# Antibody edits against the DEAF1 SAND domain

The target was the SAND domain of human deformed epidermal autoregulatory factor 1 homolog (DEAF1): NWDPSVYDSELPVRCRNISGTLYKNRLGSGGRGRCIKQGENWYSPTEFEAMAGRASSKDWKRSIRYAGRPLQCLIQDGILN

The starting antibody Fv, numbered sequentially along each chain, was: VH: QVQLQESGPGLVKPSETLSLTCTVSGFSVSSNPWHWVRQAPGKGLEWLGVIYLNGITFYNTPFTSRLTISVDTSKNQFSLKLSSVTAADTAVYYCARRSLHALDHWGQGTLVTVSS VL: EIVLTQSPDFQSVTPKEKVTITCRASQSVGYSLHWYQQKPDQSPKLLIKHADTLESGIPSRFSGSGSGTDFTLTINSLEAEDAATYYCQQYSRGKITFGQGTKLEIK

Folding the sequences together gives this model.
């Protein structure tokens, strides 16, 4: 029972206190691609995680959230690659 | 870049159907959800509804029995029909693009007056 | 339905002052609270999205803060062109609502 905005082509995401915009068509398998826009710059999921102070975790799927839920949930349900 | 333009009759008789079209240029109507918002003279913004990429619609509760939002991808347009109008439906009607959770592009608005 | 209550409804302000407008949500909206400026006879213009992210092209004197139920729009060093009505907007479960608006006038 996902909120319908989860099916949009881009999603507002957050890691700790840093917000960004995830573009689904730029997210490759394994988190490849600079798919998250923050300010005027583009970041991969791991780069975005590192900017928020979580570089050592290497667990961007759990660290980055949409509407309070880890991106892992969206991946498991086939919404994200 | 992205431009939205409302069109339709400016005067509608009571009990009839208000019908408006939003023409989208610079962007595909298929890429985002699209909203209708209205504003009665001197009043605040009132959300009417949205149509999503898959054709599913959500309407503000007071309008569920009277409102239809649809999309025509071949014309890159989406539309609003509001049936059984009264003077209370007199307002400026805006179409808007939703990006993320906010409305980042708005049309100019078109005044629709409901009067005999 | 999530109700957004803005405060104040109206404020008369002096140029160069700091202005603060609040928006309170009846239920948590997380960070999904967005601010718009509307000048007379114009369409609303998005200022701030997701509580604190300034939209491109918006002057840096505008800022936003908050999460959950309590949110603030701040204008540092007000300018004459900032006279307008300001609205907050939330998104939840496929639907949106707007606050009732806050009108700012310049003394």
């Amino acid at each position: 029972n996902w909120d319908p905005s989860v099916y949009d082509s881009e999603l507002p995401v957050r890691c700790r206190n840093i917000s960004g915009t995830l573009y689904k068509n730029r997210l490759g398998s394994g988190g490849r691609g600079r798919c998250i826009k923050q300010g005027e710059n583009w970041y991969s999921p791991t780069e975005f995680e590192a900017m928020a102070g979580r570089a050592s975790s290497k667990d961007w799927k759990r660290s980055i959230r949409y509407a309070g839920r880890p991106l892992q949930c969206l991946i498991q349900d086939g919404i994200l690659n | 870049q992205v431009q939205l333009q409302e069109s339709g009759p400016g005067l509608v008789k009571p009990s009839e159907t208000l019908s408006l079209t939003c023409t989208v240029s610079g962007f595909s109507v298929s890429s985002n959800p699209w909203h209708w918002v209205r504003q009665a003279p001197g009043k605040g913004l009132e959300w009417l509804g949205v149509i999503y990429l898959n054709g599913i619609t959500f309407y503000n509760t007071p309008f569920t029995s009277r409102l239809t939002i649809s999309v025509d991808t071949s014309k890159n347009q989406f539309s609003l029909k509001l049936s059984s109008v009264t003077a209370a439906d007199t307002a400026v009607y805006y179409c808007a693009r939703r990006s993320l959770h906010a409305l980042d592009h708005w049309g100019q608005g078109t005044l629709v007056t409901v009067s005999s | 339905e999530i109700v957004l209550t803005q405060s104040p409804d109206f404020q008369s302000v002096t140029p160069k002052e700091k202005v603060t407008i609040t928006c309170r949500a009846s239920q948590s909206v997380g960070y999904s609270l967005h601010w718009y400026q509307q000048k007379p006879d114009q369409s609303p213009k998005l200022l701030i999205k997701h509580a604190d992210t300034l939209e491109s092209g918006i002057p840096s004197r505008f800022s936003g803060s908050g999460s959950g139920t309590d949110f603030t729009l701040t204008i540092n060093s007000l300018e004459a062109e900032d006279a307008a009505t300001y609205y907050c907007q939330q998104y939840s479960r496929g639907k949106i609502t707007f606050g009732q608006g806050t009108k700012l006038e310049i003394k």

All structures here were modeled, and the effects on binding are estimates that no experiment has tested.

## The interface around target residues 3 to 14

The first step put arginine in place of heavy Ser99 and glutamate in place of light Tyr31. The predicted outcome was essentially no change in affinity. Where serine had only grazed target Glu10, arginine formed a salt bridge with it and a hydrogen bond to target Tyr23. The glutamate kept tyrosine's packing against target Arg14 and added a salt bridge. The cost of taking charges out of water may have offset these pairings, and neither edit was kept.

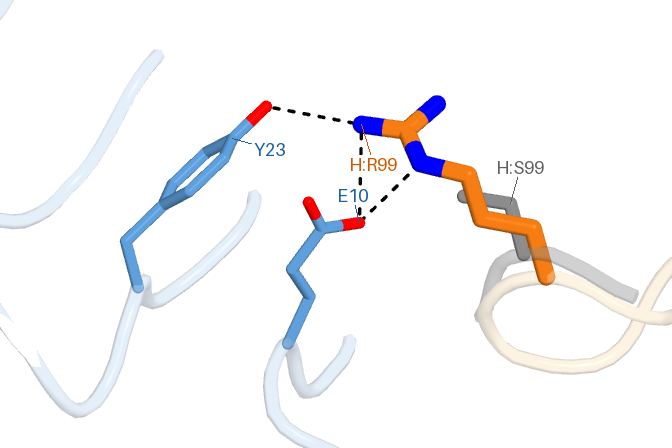
Arginine (orange) in place of heavy Ser99 (gray), with target Glu10 and Tyr23 (blue). Dashes in these pictures mark polar contacts in a single prediction; the text counts only contacts that most of the models share.

With threonine in place of heavy Tyr52, predicted binding went far down. The tyrosine had rested against target Pro4, and the variant could not be placed reliably on the target. Aromatic rings stack well on proline, and threonine probably offered too little surface. Tyrosine stayed.

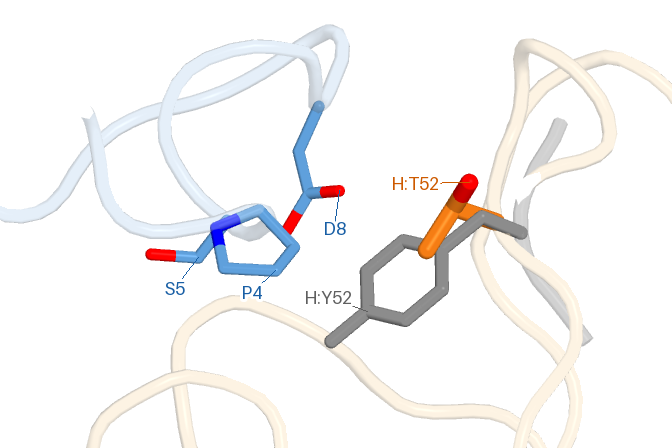
Threonine in place of heavy Tyr52, with target Pro4, Ser5 and Asp8.

The verdict on lysine in place of light Arg93 was roughly unchanged predicted binding. Both residues hydrogen-bonded to target Asp3 through their backbone, which may be why the swap mattered little. Arginine was retained.

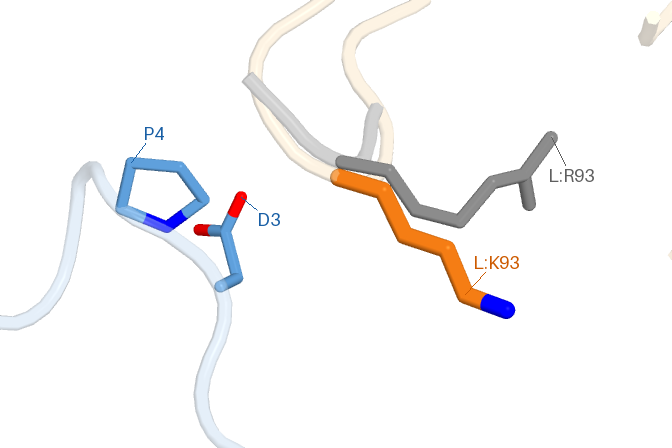
Lysine in place of light Arg93, with target Asp3 and Pro4.

For asparagine in place of heavy Arg98, the prediction was a loss of affinity. A salt bridge to target Asp8 dwindled to a marginal contact. Heavy Tyr52 gained packing on target Ser5, but light Tyr91 and Gly94 each lost a hydrogen bond. Asparagine was perhaps too short to fill this position, and it was dropped.

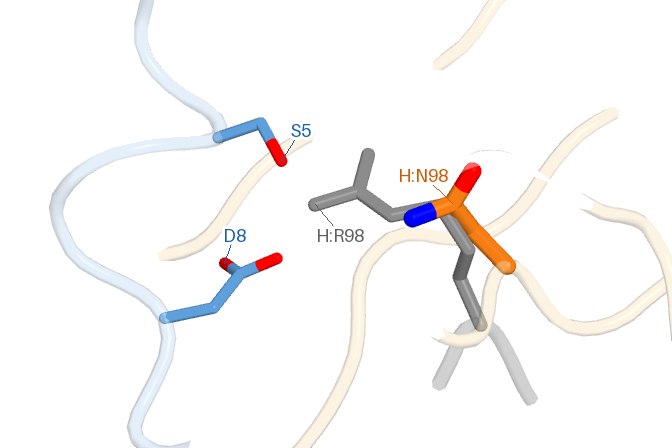
Asparagine in place of heavy Arg98, with target Ser5 and Asp8.

With methionine in place of light His50, modeled binding stayed about level. Either side chain lay against target Pro12. Light Tyr31 gained a hydrogen bond to target Arg14, while light Asp52 lost its salt bridge to that residue and heavy Leu100 lost its packing on target Thr21. These shifts may have balanced out, and the start remained the best design so far.

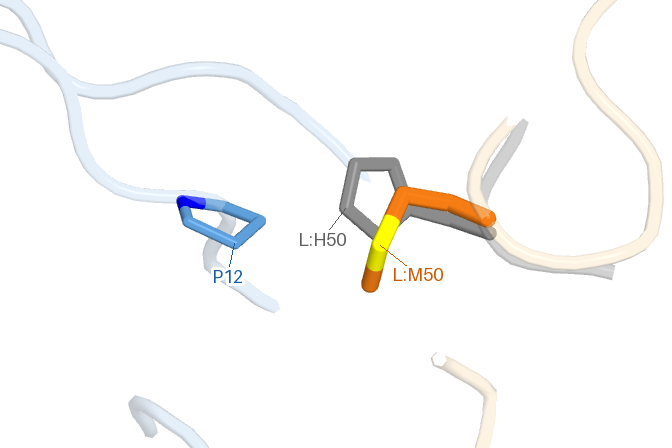
Methionine in place of light His50, with target Pro12.

## The target's Arg65 to Gly68 loop and Asp3 to Ser5 segment

The verdict on tyrosine in place of light Gly30 was greatly improved predicted binding. Glycine had made no lasting contact, whereas the ring lay against target Ala67 and Gly68. Such small residues leave the backbone open to a flat side chain, and in this design that packing probably outweighed the loss of light Gly94's backbone hydrogen bond to target Asp3. This became the best design so far.

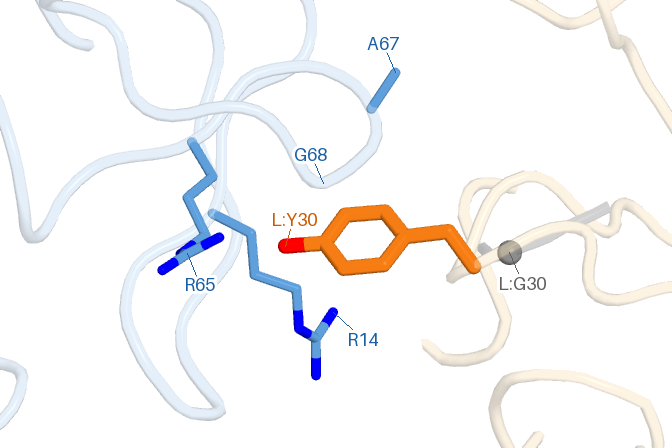
Tyrosine in place of light Gly30, with target Arg14, Arg65, Ala67 and Gly68.

The next step put lysine in place of light Gly94, and the predicted outcome was a loss of affinity. Glycine had only brushed target Asp3 and Pro4. Lysine packed against the proline, and both its backbone and that of light Arg93 bonded to the aspartate. However, light Tyr91 lost its hydrogen bonds to target Ser5, possibly because the loop needed glycine's flexibility. The edit was set aside.

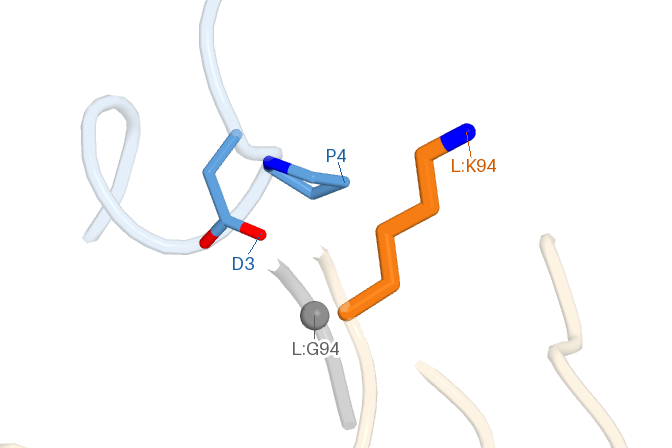
Lysine in place of light Gly94, with target Asp3 and Pro4.

With alanine in place of heavy His101 and tryptophan in place of light Tyr30, predicted binding fell steeply. Histidine had hydrogen-bonded to target Ser5 and Tyr66 and packed against target Pro12 and Tyr66, while tyrosine had covered target Ala67 and Gly68. The variant gave no trustworthy model of the complex. Stripping away histidine's contacts was a plausible cause, but so was the bulkier tryptophan. Both edits were discarded.

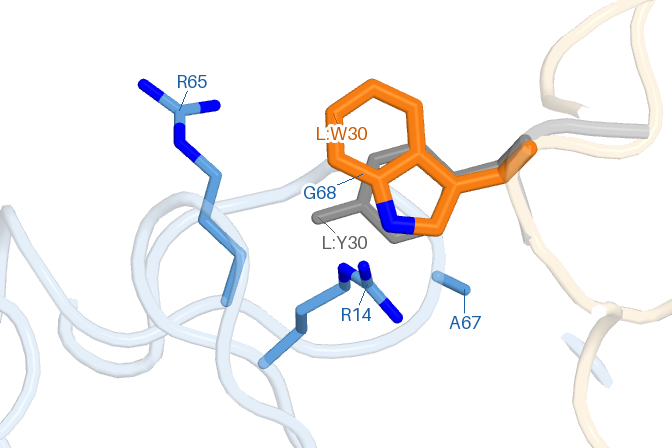
Tryptophan in place of light Tyr30, with target Arg65, Ala67 and Gly68.

The verdict on aspartate in place of heavy Tyr52 was sharply reduced predicted binding. Aspartate scarcely reached target Pro4. Although heavy Leu53 gained contact with target Asp8, light Tyr91 lost its packing on target Asp3 and a hydrogen bond to target Ser5. Like the threonine result, this suggested that the proline needed a broad partner, and tyrosine stayed.

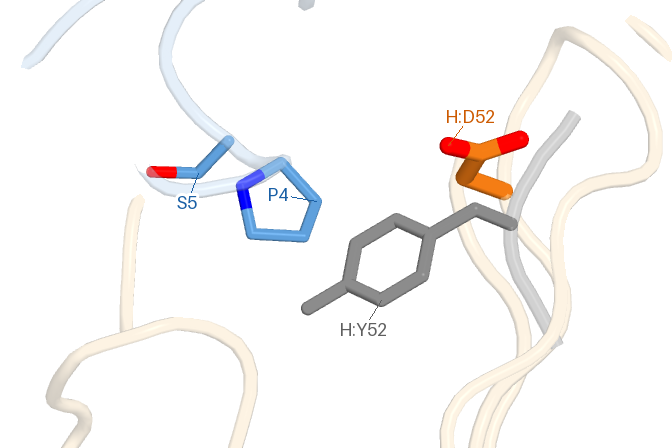
Aspartate in place of heavy Tyr52, with target Pro4 and Ser5.

For asparagine in place of light Tyr30, the computed outcome was a loss of affinity. Packing across target Ala67 and Gly68 gave way to a hydrogen bond to the alanine's backbone, and light Arg93 gained packing on target Asp3. These contacts apparently did not make up for the ring, so the edit was not kept.

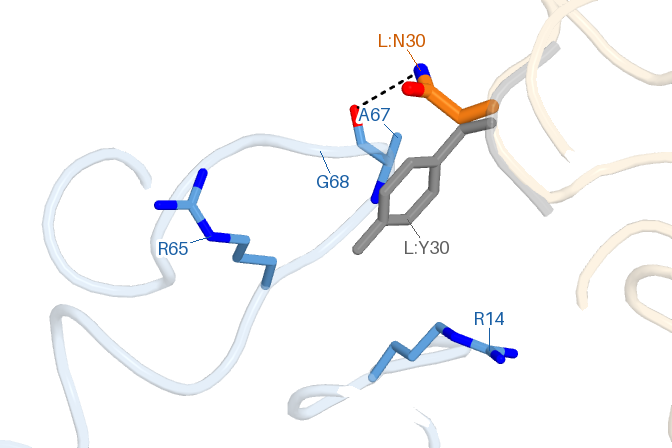
Asparagine in place of light Tyr30, with target Arg65, Ala67 and Gly68.

With alanine in place of heavy Pro33 and asparagine in place of light Tyr30, predicted binding went down. Proline's faint contact with target Asp8 disappeared. Asparagine this time touched target Ala67 and bonded to the backbone of target Gly68, while light Tyr91 lost its bond to the backbone of target Ser5. Since asparagine alone had been unfavorable, the alanine's effect remained unclear. Neither went forward.

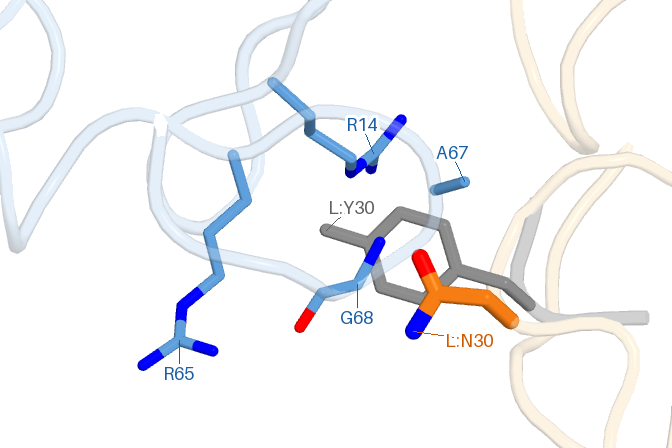
Asparagine in place of light Tyr30, with target Arg14, Arg65, Ala67 and Gly68.

The verdict on aspartate in place of light Tyr30 was reduced binding in the model. Aspartate kept the packing on target Ala67 but traded that on target Gly68 for a hydrogen bond to its backbone. Light Tyr91 also lost a bond to target Ser5. Partly burying a charge may have been costly, and tyrosine was retained.

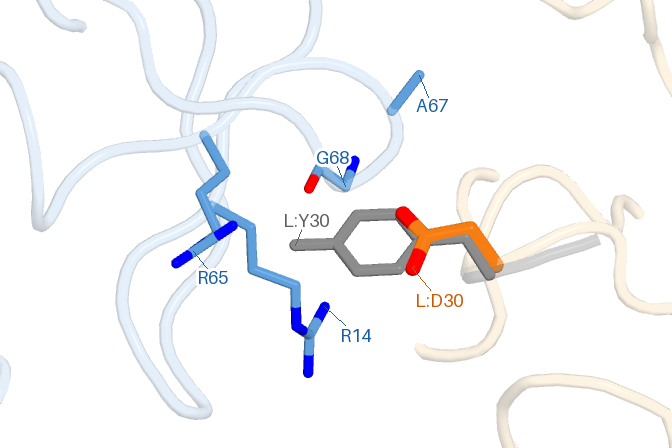
Aspartate in place of light Tyr30, with target Arg65, Ala67 and Gly68.

The next step put histidine in place of heavy Ser99 and arginine in place of light Tyr30. The predicted outcome was a large loss of affinity. Histidine packed and hydrogen-bonded with target Glu10, which serine had hardly reached, and arginine covered target Ala67 and Gly68 as tyrosine had. Light Tyr31 and Gly94 gained hydrogen bonds, but light Asp52 lost its salt bridge to target Arg14. Extra positive charge near that residue may have hurt, though the contacts did not explain so large a drop. Both edits were rejected.

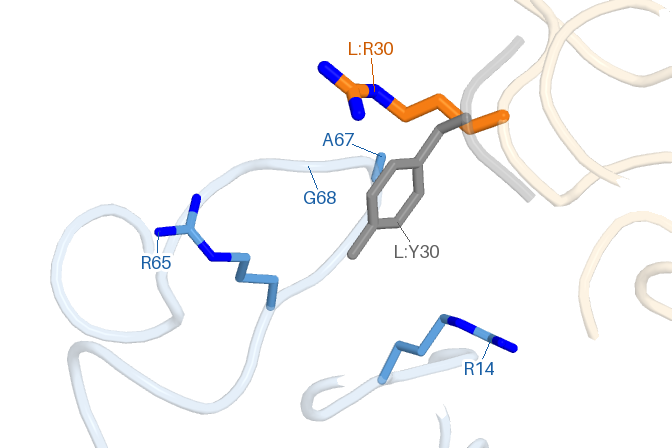
Arginine in place of light Tyr30, with target Arg14, Arg65, Ala67 and Gly68.

## The CDR3 loops and their neighbors

With asparagine in place of light Tyr91, expected binding went far down. Tyrosine had packed against target Asp3 and Ser5 and hydrogen-bonded to both, including the serine's backbone. No dependable bound arrangement emerged for the variant. Asparagine can form hydrogen bonds too, but presumably lacked the reach and surface, so tyrosine stayed.

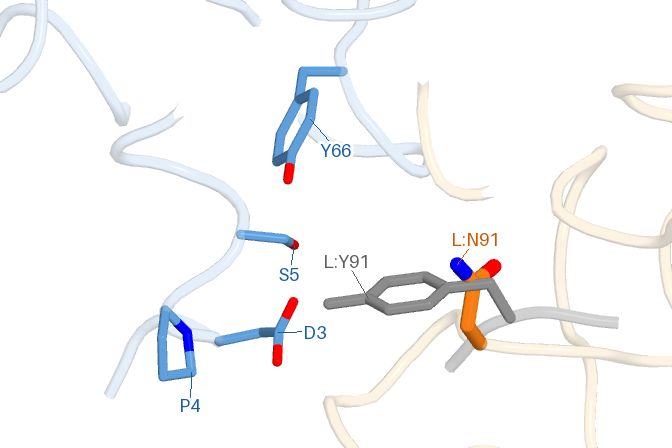
Asparagine in place of light Tyr91, with target Asp3, Pro4, Ser5 and Tyr66.

The verdict on asparagine in place of heavy Leu100 was reduced predicted binding. Leucine had nestled against Glu10, Leu11, Pro12 and Thr21 on the target's strands. Asparagine kept only the last two, adding a hydrogen bond to the threonine. Heavy Ser31, heavy Ser99 and light Ser56 also gained hydrogen bonds, but nonpolar coverage seemed to be worth more. Leucine was kept.

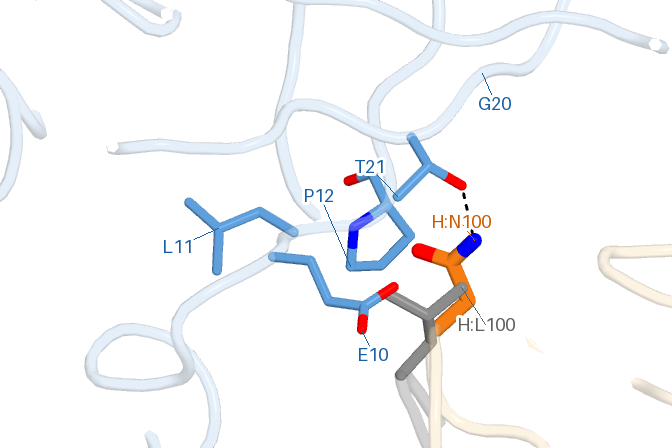
Asparagine in place of heavy Leu100, with target Glu10, Leu11, Pro12 and Thr21.

For lysine in place of heavy Leu53 together with tyrosine in place of heavy Ser99, the predicted outcome was a gain of affinity. Neither leucine nor lysine made a stable target contact. Tyrosine turned serine's glancing contact with target Glu10 into packing and a hydrogen bond, while heavy Arg98 lost its salt bridge to target Asp8. The new contacts were the tyrosine's, but neither edit was tried alone, so the gain belonged to the pair. Both entered the best design so far.

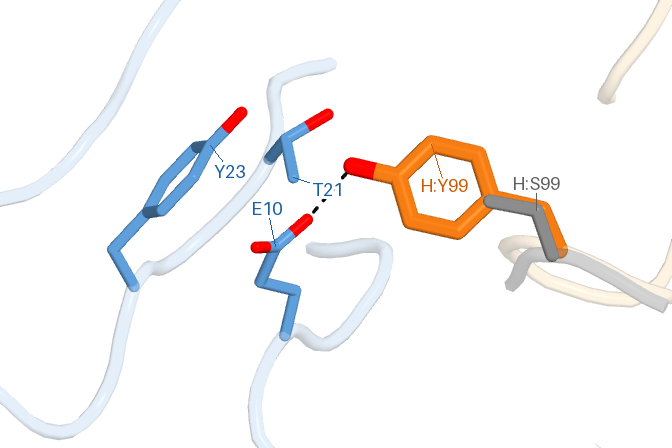
Tyrosine in place of heavy Ser99, with target Glu10, Thr21 and Tyr23.

With phenylalanine in place of heavy Arg98, predicted binding went up. By now the arginine only skimmed target Ser5, whereas phenylalanine packed against it. A ring probably filled this space better than a charge with no partner on the target. Together with the earlier asparagine result, this suggested that size mattered more than charge here. The edit was carried forward.

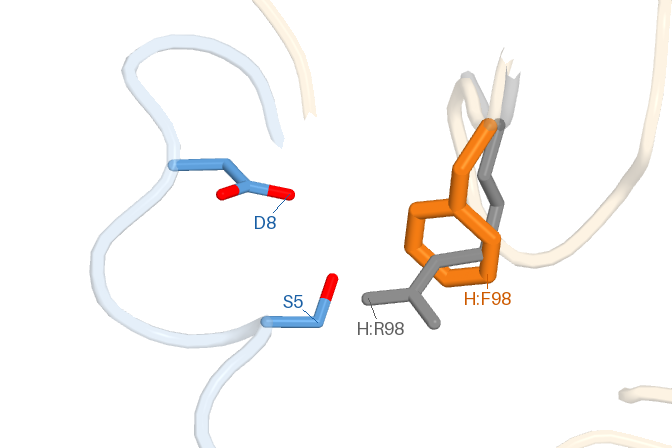
Phenylalanine in place of heavy Arg98, with target Ser5 and Asp8.

The verdict on serine in place of light Tyr30 was about unchanged predicted binding. Tyrosine had spanned target Arg65, Ala67 and Gly68, while serine merely grazed the last two, and heavy Phe98 lost its packing on target Ser5. The contacts did not explain this tolerance, though the heavy-chain edits may have made the ring less important. Tyrosine was retained.

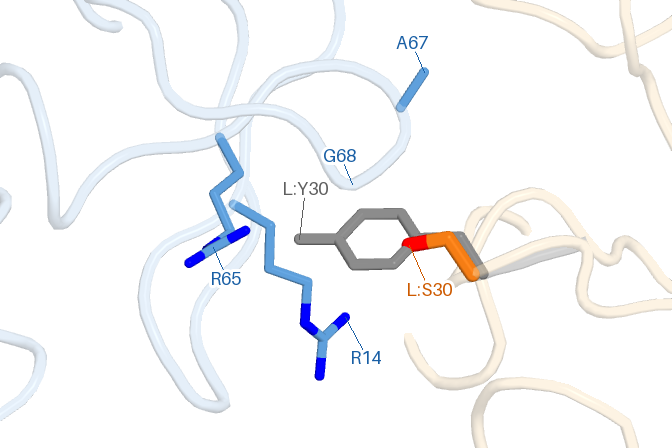
Serine in place of light Tyr30, with target Arg65, Ala67 and Gly68.

## The whole interface

The best design overall carried light Tyr30 and heavy Lys53, Phe98 and Tyr99. Its interface was modeled with confidence, and it was predicted to bind far better than the start.

Its sequence was: VH: QVQLQESGPGLVKPSETLSLTCTVSGFSVSSNPWHWVRQAPGKGLEWLGVIYKNGITFYNTPFTSRLTISVDTSKNQFSLKLSSVTAADTAVYYCARFYLHALDHWGQGTLVTVSS VL: EIVLTQSPDFQSVTPKEKVTITCRASQSVYYSLHWYQQKPDQSPKLLIKHADTLESGIPSRFSGSGSGTDFTLTINSLEAEDAATYYCQQYSRGKITFGQGTKLEIK

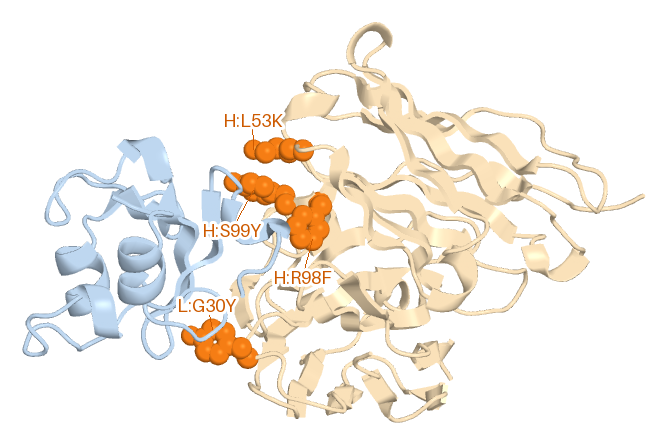
The final complex, with the target in pale blue, the binder in pale orange and the side chains that differ from the start as orange spheres.

The predictions favored aromatic side chains around target Asp3, Pro4 and Ser5. Heavy Tyr52 covered the proline alongside the untested heavy Phe58, and light Tyr91 combined packing with hydrogen bonds. Heavy position 98 preferred a large residue, with phenylalanine ahead once arginine's salt bridge had gone.

On the target's strands, the predictions favored nonpolar leucine at heavy 100, and tyrosine at heavy 99 when paired with lysine at heavy 53. Heavy His101 reached target Pro12 and Tyr66, and light Asp52 paired with target Arg14, although neither was edited alone. Against target Ala67 and Gly68, tyrosine at light 30 did better than glycine, asparagine or aspartate, but serine matched it after the heavy-chain edits.

The edits to avoid, by these predictions, were small polar residues at heavy 52, 98 and 100 or light 91, and lysine in place of light Gly94. Added hydrogen bonds and salt bridges did not reliably raise predicted affinity, whereas every step that raised it included a new aromatic ring packed against the target.